# A nanobody against the mitochondrial 10 kDa heat shock protein

A valine on one strand of the mitochondrial 10 kDa heat shock protein lies where the starting nanobody's CDR1 and CDR3 loops meet the target. All structures and outcomes here are predictions, with no measurements behind them.

Target: IKFLPLFDRVLVERFTAETVTKGGIMLPEKSQGKVLQATVVAVGPGSVTQKGEIHPVSVKVGEKVLLPEYGGTKVILDDKDYFLFRDADILGKYVE

Starting nanobody: QVQLAETGGGLVQPGGARTLSCAASESISSLHSMGWYRQAPGKPRELVAEITKYGRITYGDSLKGRFTISRDNAANTVNLQMNNLAPEDTALYYCNARWASEYLLTTYWGQGTQVTVSS

Co-folded model of the target and the binder:
Amino acid sequence: IKFLPLFDRVLVERFTAETVTKGGIMLPEKSQGKVLQATVVAVGPGSVTQKGEIHPVSVKVGEKVLLPEYGGTKVILDDKDYFLFRDADILGKYVE
Amino acid sequence: QVQLAETGGGLVQPGGARTLSCAASESISSLHSMGWYRQAPGKPRELVAEITKYGRITYGDSLKGRFTISRDNAANTVNLQMNNLAPEDTALYYCNARWASEYLLTTYWGQGTQVTVSS
Repeated sequence: IKFLPLFDRVLVERFTAETVTKGGIMLPEKSQGKVLQATVVAVGPGSVTQKGEIHPVSVKVGEKVLLPEYGGTKVILDDKDYFLFRDADILGKYVE
Repeated sequence: QVQLAETGGGLVQPGGARTLSCAASESISSLHSMGWYRQAPGKPRELVAEITKYGRITYGDSLKGRFTISRDNAANTVNLQMNNLAPEDTALYYCNARWASEYLLTTYWGQGTQVTVSS
């Protein structure tokens, strides 16, 4: 299947619990709650301004982002969970 | 379009081992992820193992410890080492790949290779 986010929507793949503990301390998966780190896997073209111009999303495919604790829409694509967020709802991106 | 070709299936005795291999028509280093799913008759398809181009690995809930996924960039394959096979591992094993372009996420499937575990 192919999936294209519309407007300013961003499709993400959440990290597994193992990736969020790589700082050297292993925590039980049950004690961590929801994983809030994710990789961007597709982006929409952006929002349309009142002038009809495209305001592109703030993130790119491959970037690591921090998600809000609530919100987002689960999208199941070929037996795998992804999540769809509006660009403005993503809290930040990790930069090297 | 990405084409995937599975090899390595066949009949295996209980307790035996087998390696499945999946060759891709595109460089596997450019794919977001590759992995293995399996489907036994009358059951839903389930994740066996997945590896992303960043090296993150995920195993299906009941399979960790017996199965190992690895990537061979030189051979352009993703391999699944299966150890201590049991009859419940009998299934059609599918290779899959996910391509993430800037605007589009696409999933590709192989045709599957049968693994049958019986005495």

Numbering runs sequentially along each chain, following no antibody scheme. Every mutation is in the binder, and each variant is built on and compared with the current lead, initially the starting nanobody.

## Arginine 98 to asparagine, alanine 100 to histidine

Predicted affinity falls sharply. In the current lead's CDR3, Arg98 hydrogen-bonds to target Tyr82 and the backbone of Leu77 and Asp78, while Ala100 rests on target Val41. The variant cannot be placed reliably, perhaps through lost hydrogen bonds or crowding.

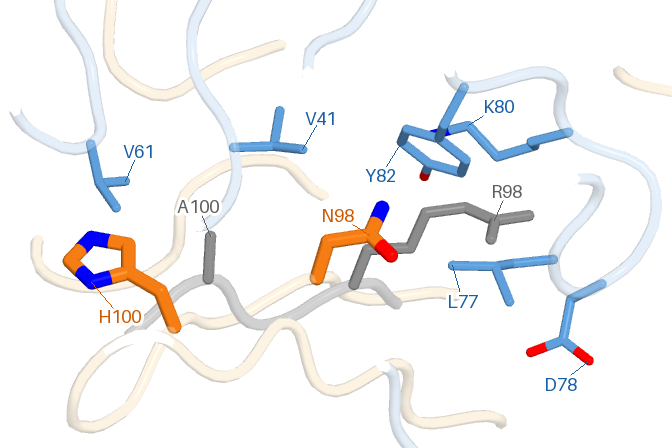
Arginine 98 to asparagine and alanine 100 to histidine, with old side chains gray, new ones orange, and target residues including Val41 and Tyr82 blue. Here and below, any dashes link polar atoms that lie close in one sampled model; only those that persist from model to model count as bonds in the text.

## Tyrosine 59 to leucine, tyrosine 103 to arginine

This pair is predicted to be helpful and becomes the current lead. CDR3 position 103 moves from target Val43 and Gly44 to Gly44 and Pro45, where arginine's flexible chain may fit better. Neither residue at CDR2 position 59 makes lasting contact, though an indirect effect remains possible.

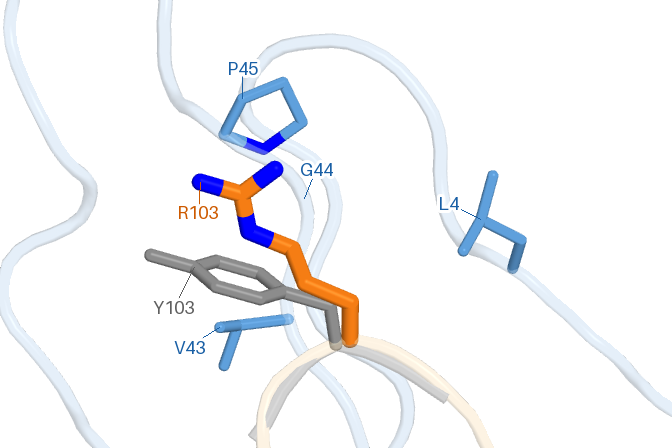
Tyrosine 103 to arginine, beside target Val43, Gly44 and Pro45.

## Alanine 100 to histidine, threonine 106 to isoleucine

By the model, this variant is much less likely to bind. Ala100 and Thr106 touch target Val41 and Lys2 respectively, and no dependable pose survives their replacement. Histidine may again be too bulky at 100.

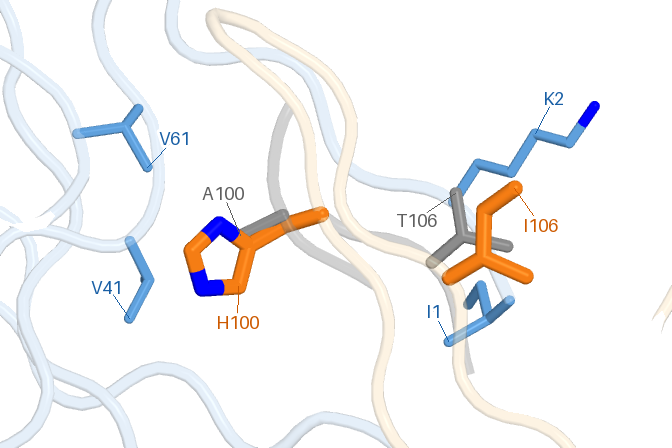
Alanine 100 to histidine and threonine 106 to isoleucine, with target Lys2 and Val41.

## Arginine 103 to asparagine, leucine 105 to proline

These mutations are predicted to be very harmful. CDR3's Leu105 nestles against target Leu11, Val41 and Tyr82 and shares a backbone hydrogen bond with Phe3. Proline could disrupt that pairing, and asparagine shortens position 103, but the variant's placement is too uncertain to tell which matters.

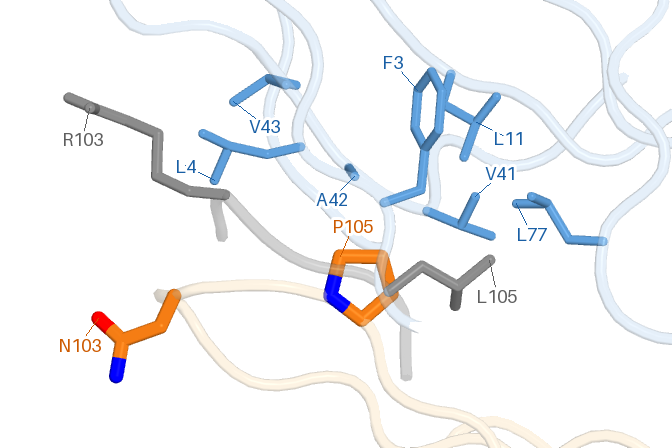
Arginine 103 to asparagine and leucine 105 to proline, overlaid on the earlier pose near target Phe3 and Val41.

## Serine 101 to threonine, leucine 105 to threonine

Predicted affinity drops steeply, and no convincing pose emerges. Ser101 only grazes target Val41, Ala42 and Val61, so putting a short, polar residue in Leu105's hydrophobic surroundings seems the likelier cause.

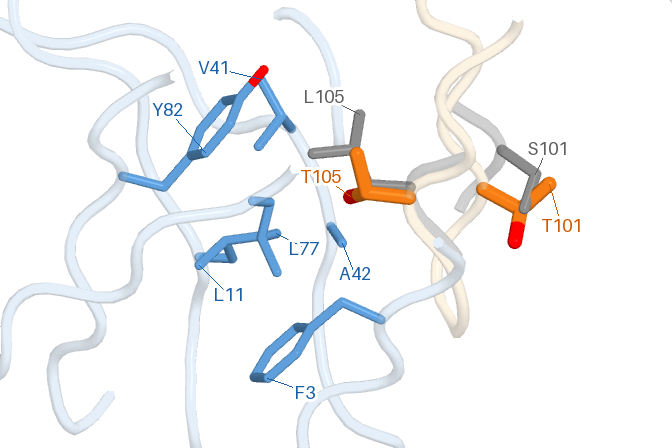
Serine 101 and leucine 105 to threonine, overlaid on the earlier pose near target Leu11 and Val41.

## Threonine 58 to isoleucine, arginine 98 to asparagine

Binding becomes far less likely, by the model, and the pose is unresolved. CDR2's Thr58 merely brushes target Thr16. Suspicion therefore falls on losing Arg98's long reach to target Leu77, Asp78 and Tyr82.

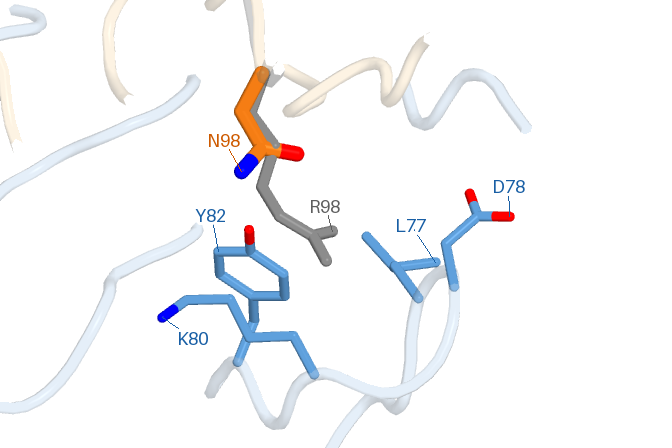
Arginine 98 to asparagine, overlaid on the earlier pose near target Leu77, Asp78 and Tyr82.

## Arginine 103 to isoleucine, leucine 104 to methionine

The pair is predicted to be strongly harmful. Ile103 gives up target Gly44 and Pro45 for glancing contacts, while Met104 keeps target Lys2 and Leu4 but loses Phe3. Looser CDR3 packing is a plausible explanation.

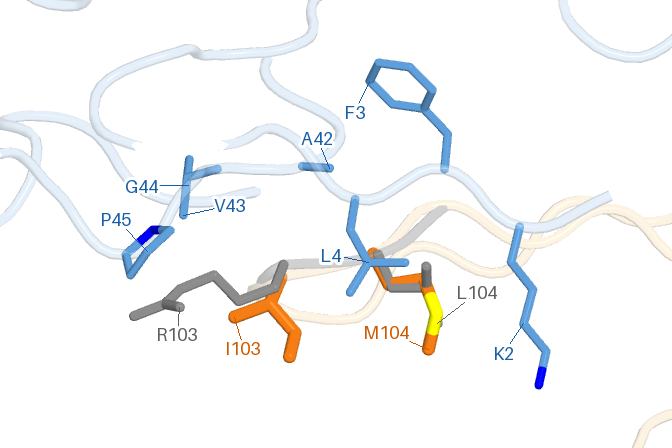
Arginine 103 to isoleucine and leucine 104 to methionine, with target Phe3, Gly44 and Pro45.

## Tyrosine 54 to lysine, serine 101 to glycine

Predicted affinity rises, and both mutations join the current lead. In CDR2, Tyr54 leans on target Thr39, whereas Lys54 hydrogen-bonds to the backbone of target Gly62. Gly101 keeps serine's faint contacts. Either the new bond or glycine's flexibility could contribute.

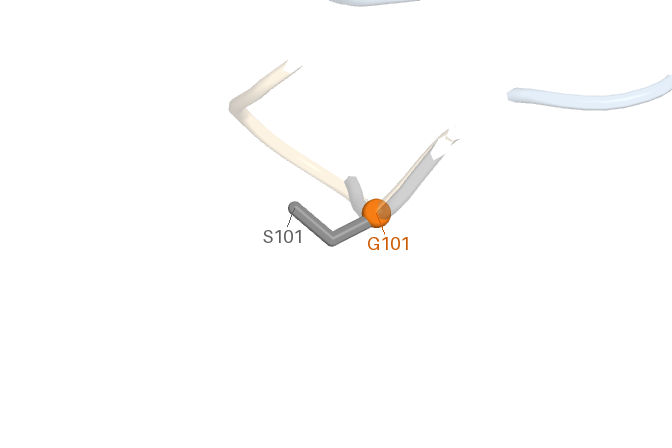
Serine 101 to glycine, with no target residue near enough to draw.

## Histidine 32 to phenylalanine, glutamate 102 to arginine

This variant is far less likely to bind, by the model. CDR1 position 32 trades its hydrogen bond to target Glu13 for packing across Thr39, Val41 and Val61, while position 102 keeps its backbone bond to target Val43. Binder Arg98 gains a salt bridge to Glu13 but releases target Leu77 and Asp78, possibly a poor exchange here.

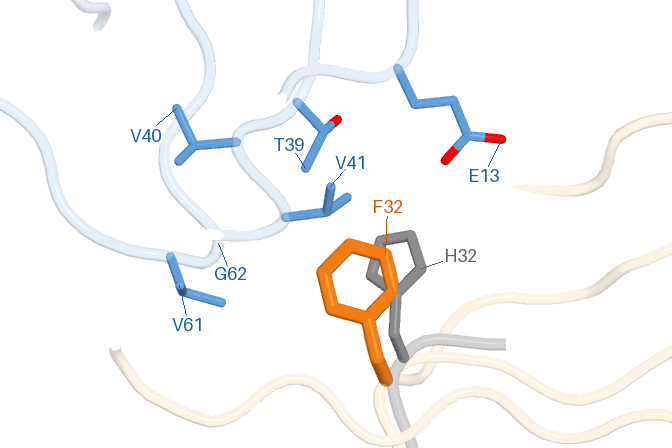
Histidine 32 to phenylalanine, with target Glu13, Thr39 and Val41.

## Arginine 98 to threonine, arginine 103 to lysine

A large fall in predicted affinity follows, without a trustworthy pose. Lysine preserves the charge near target Gly44 and Pro45, whereas threonine probably cannot reach Arg98's hydrogen-bond partners.

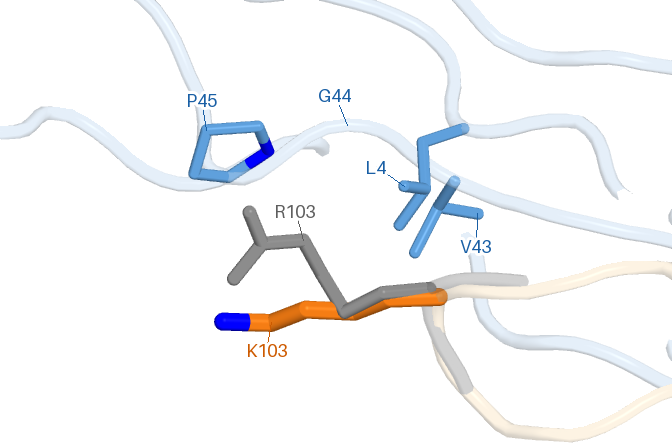
Arginine 103 to lysine, beside target Gly44 and Pro45.

## Arginine 56 to tryptophan, alanine 100 to tyrosine

Together these are predicted to be very harmful. CDR2's Arg56 lies against target Phe15, and Ala100 against target Val41; the aromatic replacements leave the pose uncertain. Tyrosine, like histidine, may overfill position 100.

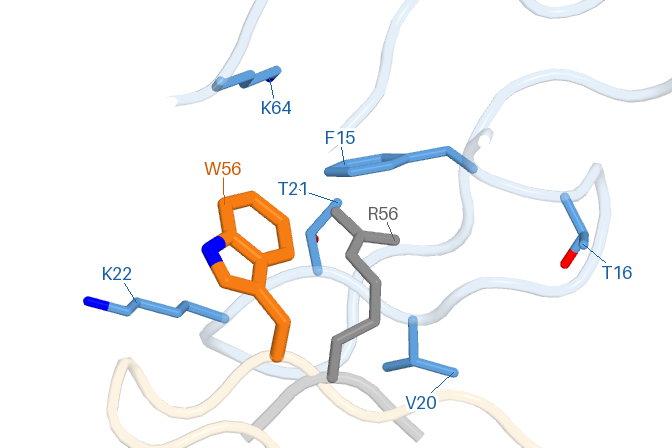
Arginine 56 to tryptophan, with target Phe15, Thr16 and Val20.

## Arginine 56 to tyrosine, leucine 105 to isoleucine

Predicted affinity falls a long way. Tyr56 still meets target Phe15, but Ile105 retains only target Val41, losing Leu11, Tyr82 and the Phe3 backbone bond. Binder Thr107 also loses its backbone bond to target Ile1. Branching close to the main chain may distort CDR3.

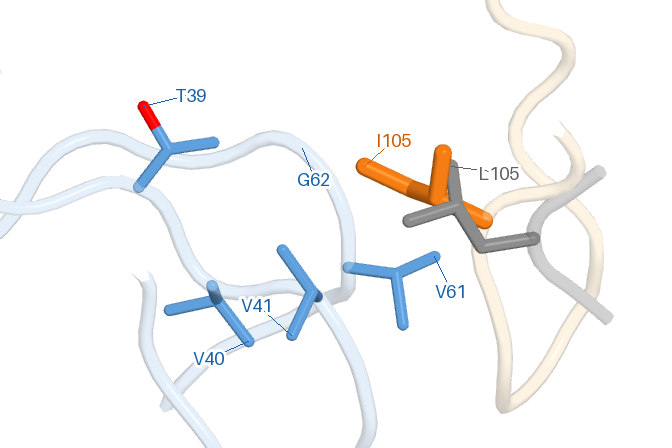
Leucine 105 to isoleucine near target Val41 and Val61, with the old binder overlaid on the new pose.

## Arginine 98 to tyrosine, arginine 103 to methionine

The model finds binding much less likely and settles on no clear pose. Tyrosine may not reproduce Arg98's bonds to the target backbone, although replacing Arg103 beside target Pro45 could also matter.

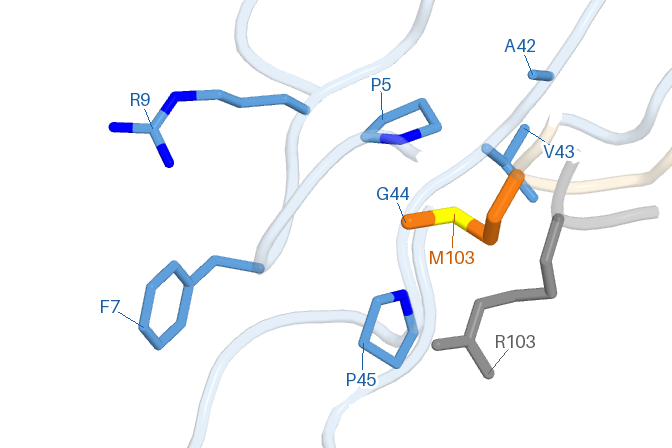
Arginine 103 to methionine, overlaid on the earlier pose near target Gly44 and Pro45.

## Histidine 32 to phenylalanine, leucine 105 to methionine

Predicted affinity rises, making this the current lead. The pose shifts: Met105 pairs its backbone with target Val41 instead of Phe3 and sits against Val41 and Val61. Position 32 leaves target Glu13 and Val41 for Thr39 and Gly62. Binder Arg98 forms a salt bridge with Glu13, and binder Arg103 gains a backbone bond to target Val43. Since Phe32 fares badly alongside Arg102, its value may depend on its partner.

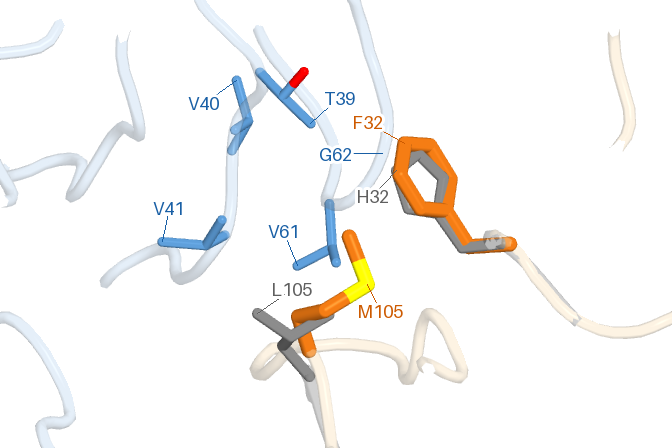
Histidine 32 to phenylalanine and leucine 105 to methionine near target Thr39 and Val41, with the old binder overlaid on the new pose.

## Phenylalanine 32 to tyrosine, arginine 56 to asparagine

This combination is predicted to be harmful. Tyr32 hydrogen-bonds to the backbone of target Gly62 but loses Thr39. Asn56 gives up target Phe15 and Thr19, only skimming Glu96. The lost packing may outweigh the added bond.

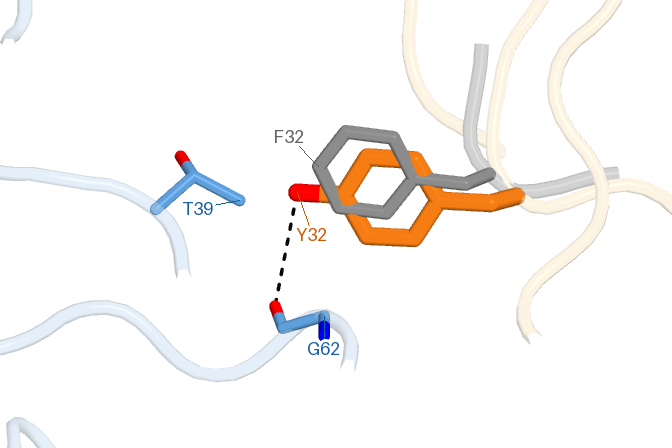
Phenylalanine 32 to tyrosine, beside target Thr39 and Gly62.

## Leucine 59 to phenylalanine, arginine 98 to serine

Predicted affinity falls sharply, leaving no reliable pose. Serine cannot supply Arg98's salt bridge to target Glu13, and phenylalanine may crowd target Val20, which Leu59 now touches.

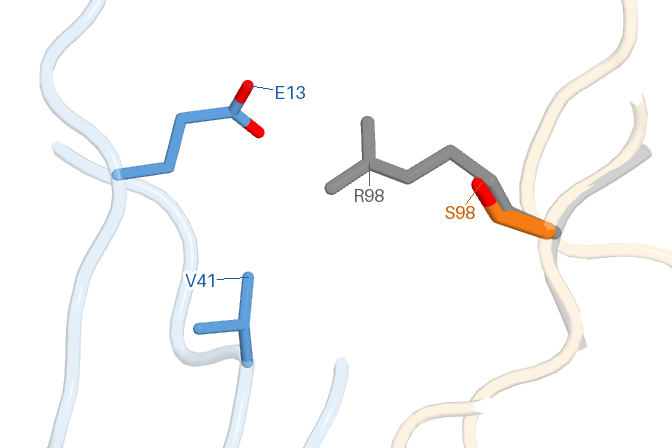
Arginine 98 to serine, overlaid on the earlier pose near target Glu13 and Val41.

## What this target wants

The best design carries Phe32, Lys54, Leu59, Gly101, Arg103 and Met105. By the model, it is far more likely to bind than the start, and its interface is confidently placed.

Final nanobody: QVQLAETGGGLVQPGGARTLSCAASESISSLFSMGWYRQAPGKPRELVAEITKKGRITLGDSLKGRFTISRDNAANTVNLQMNNLAPEDTALYYCNARWAGERLMTTYWGQGTQVTVSS

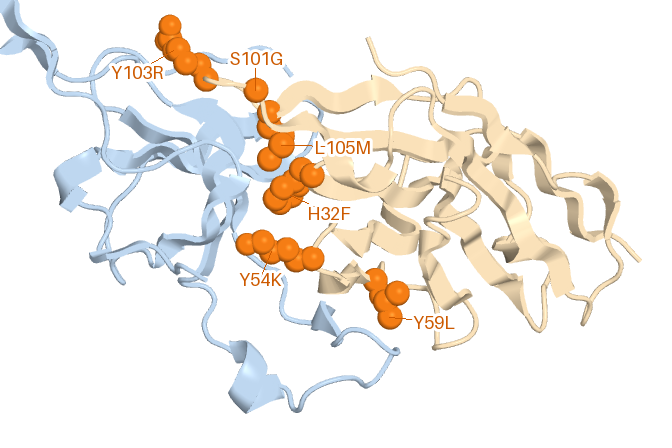
The final complex, with the target pale blue, the binder pale orange and mutated side chains as orange spheres.

The predictions favor backbone pairing with the target's strands: binder Met105 with Val41, Arg103 with Val43, and Ile57 with Val20. Hydrophobic packing supports this, with binder Met105 on Val41 and Val61, Phe32 on Thr39 and Gly62, Leu104 on Leu4, and Leu59 on Val20. Long basic side chains complete the interface: binder Arg98 and Lys54 form salt bridges with target Glu13 and Glu96 respectively, and Arg56 lies along target Phe15 and Thr19.

They also favor keeping arginine at 98 and 103, a small residue at 100, and a flexible hydrophobic one at 105. They argue against rings at 100 and against proline or beta-branched residues at 105. Because every variant pairs mutations, each single-position preference remains an inference.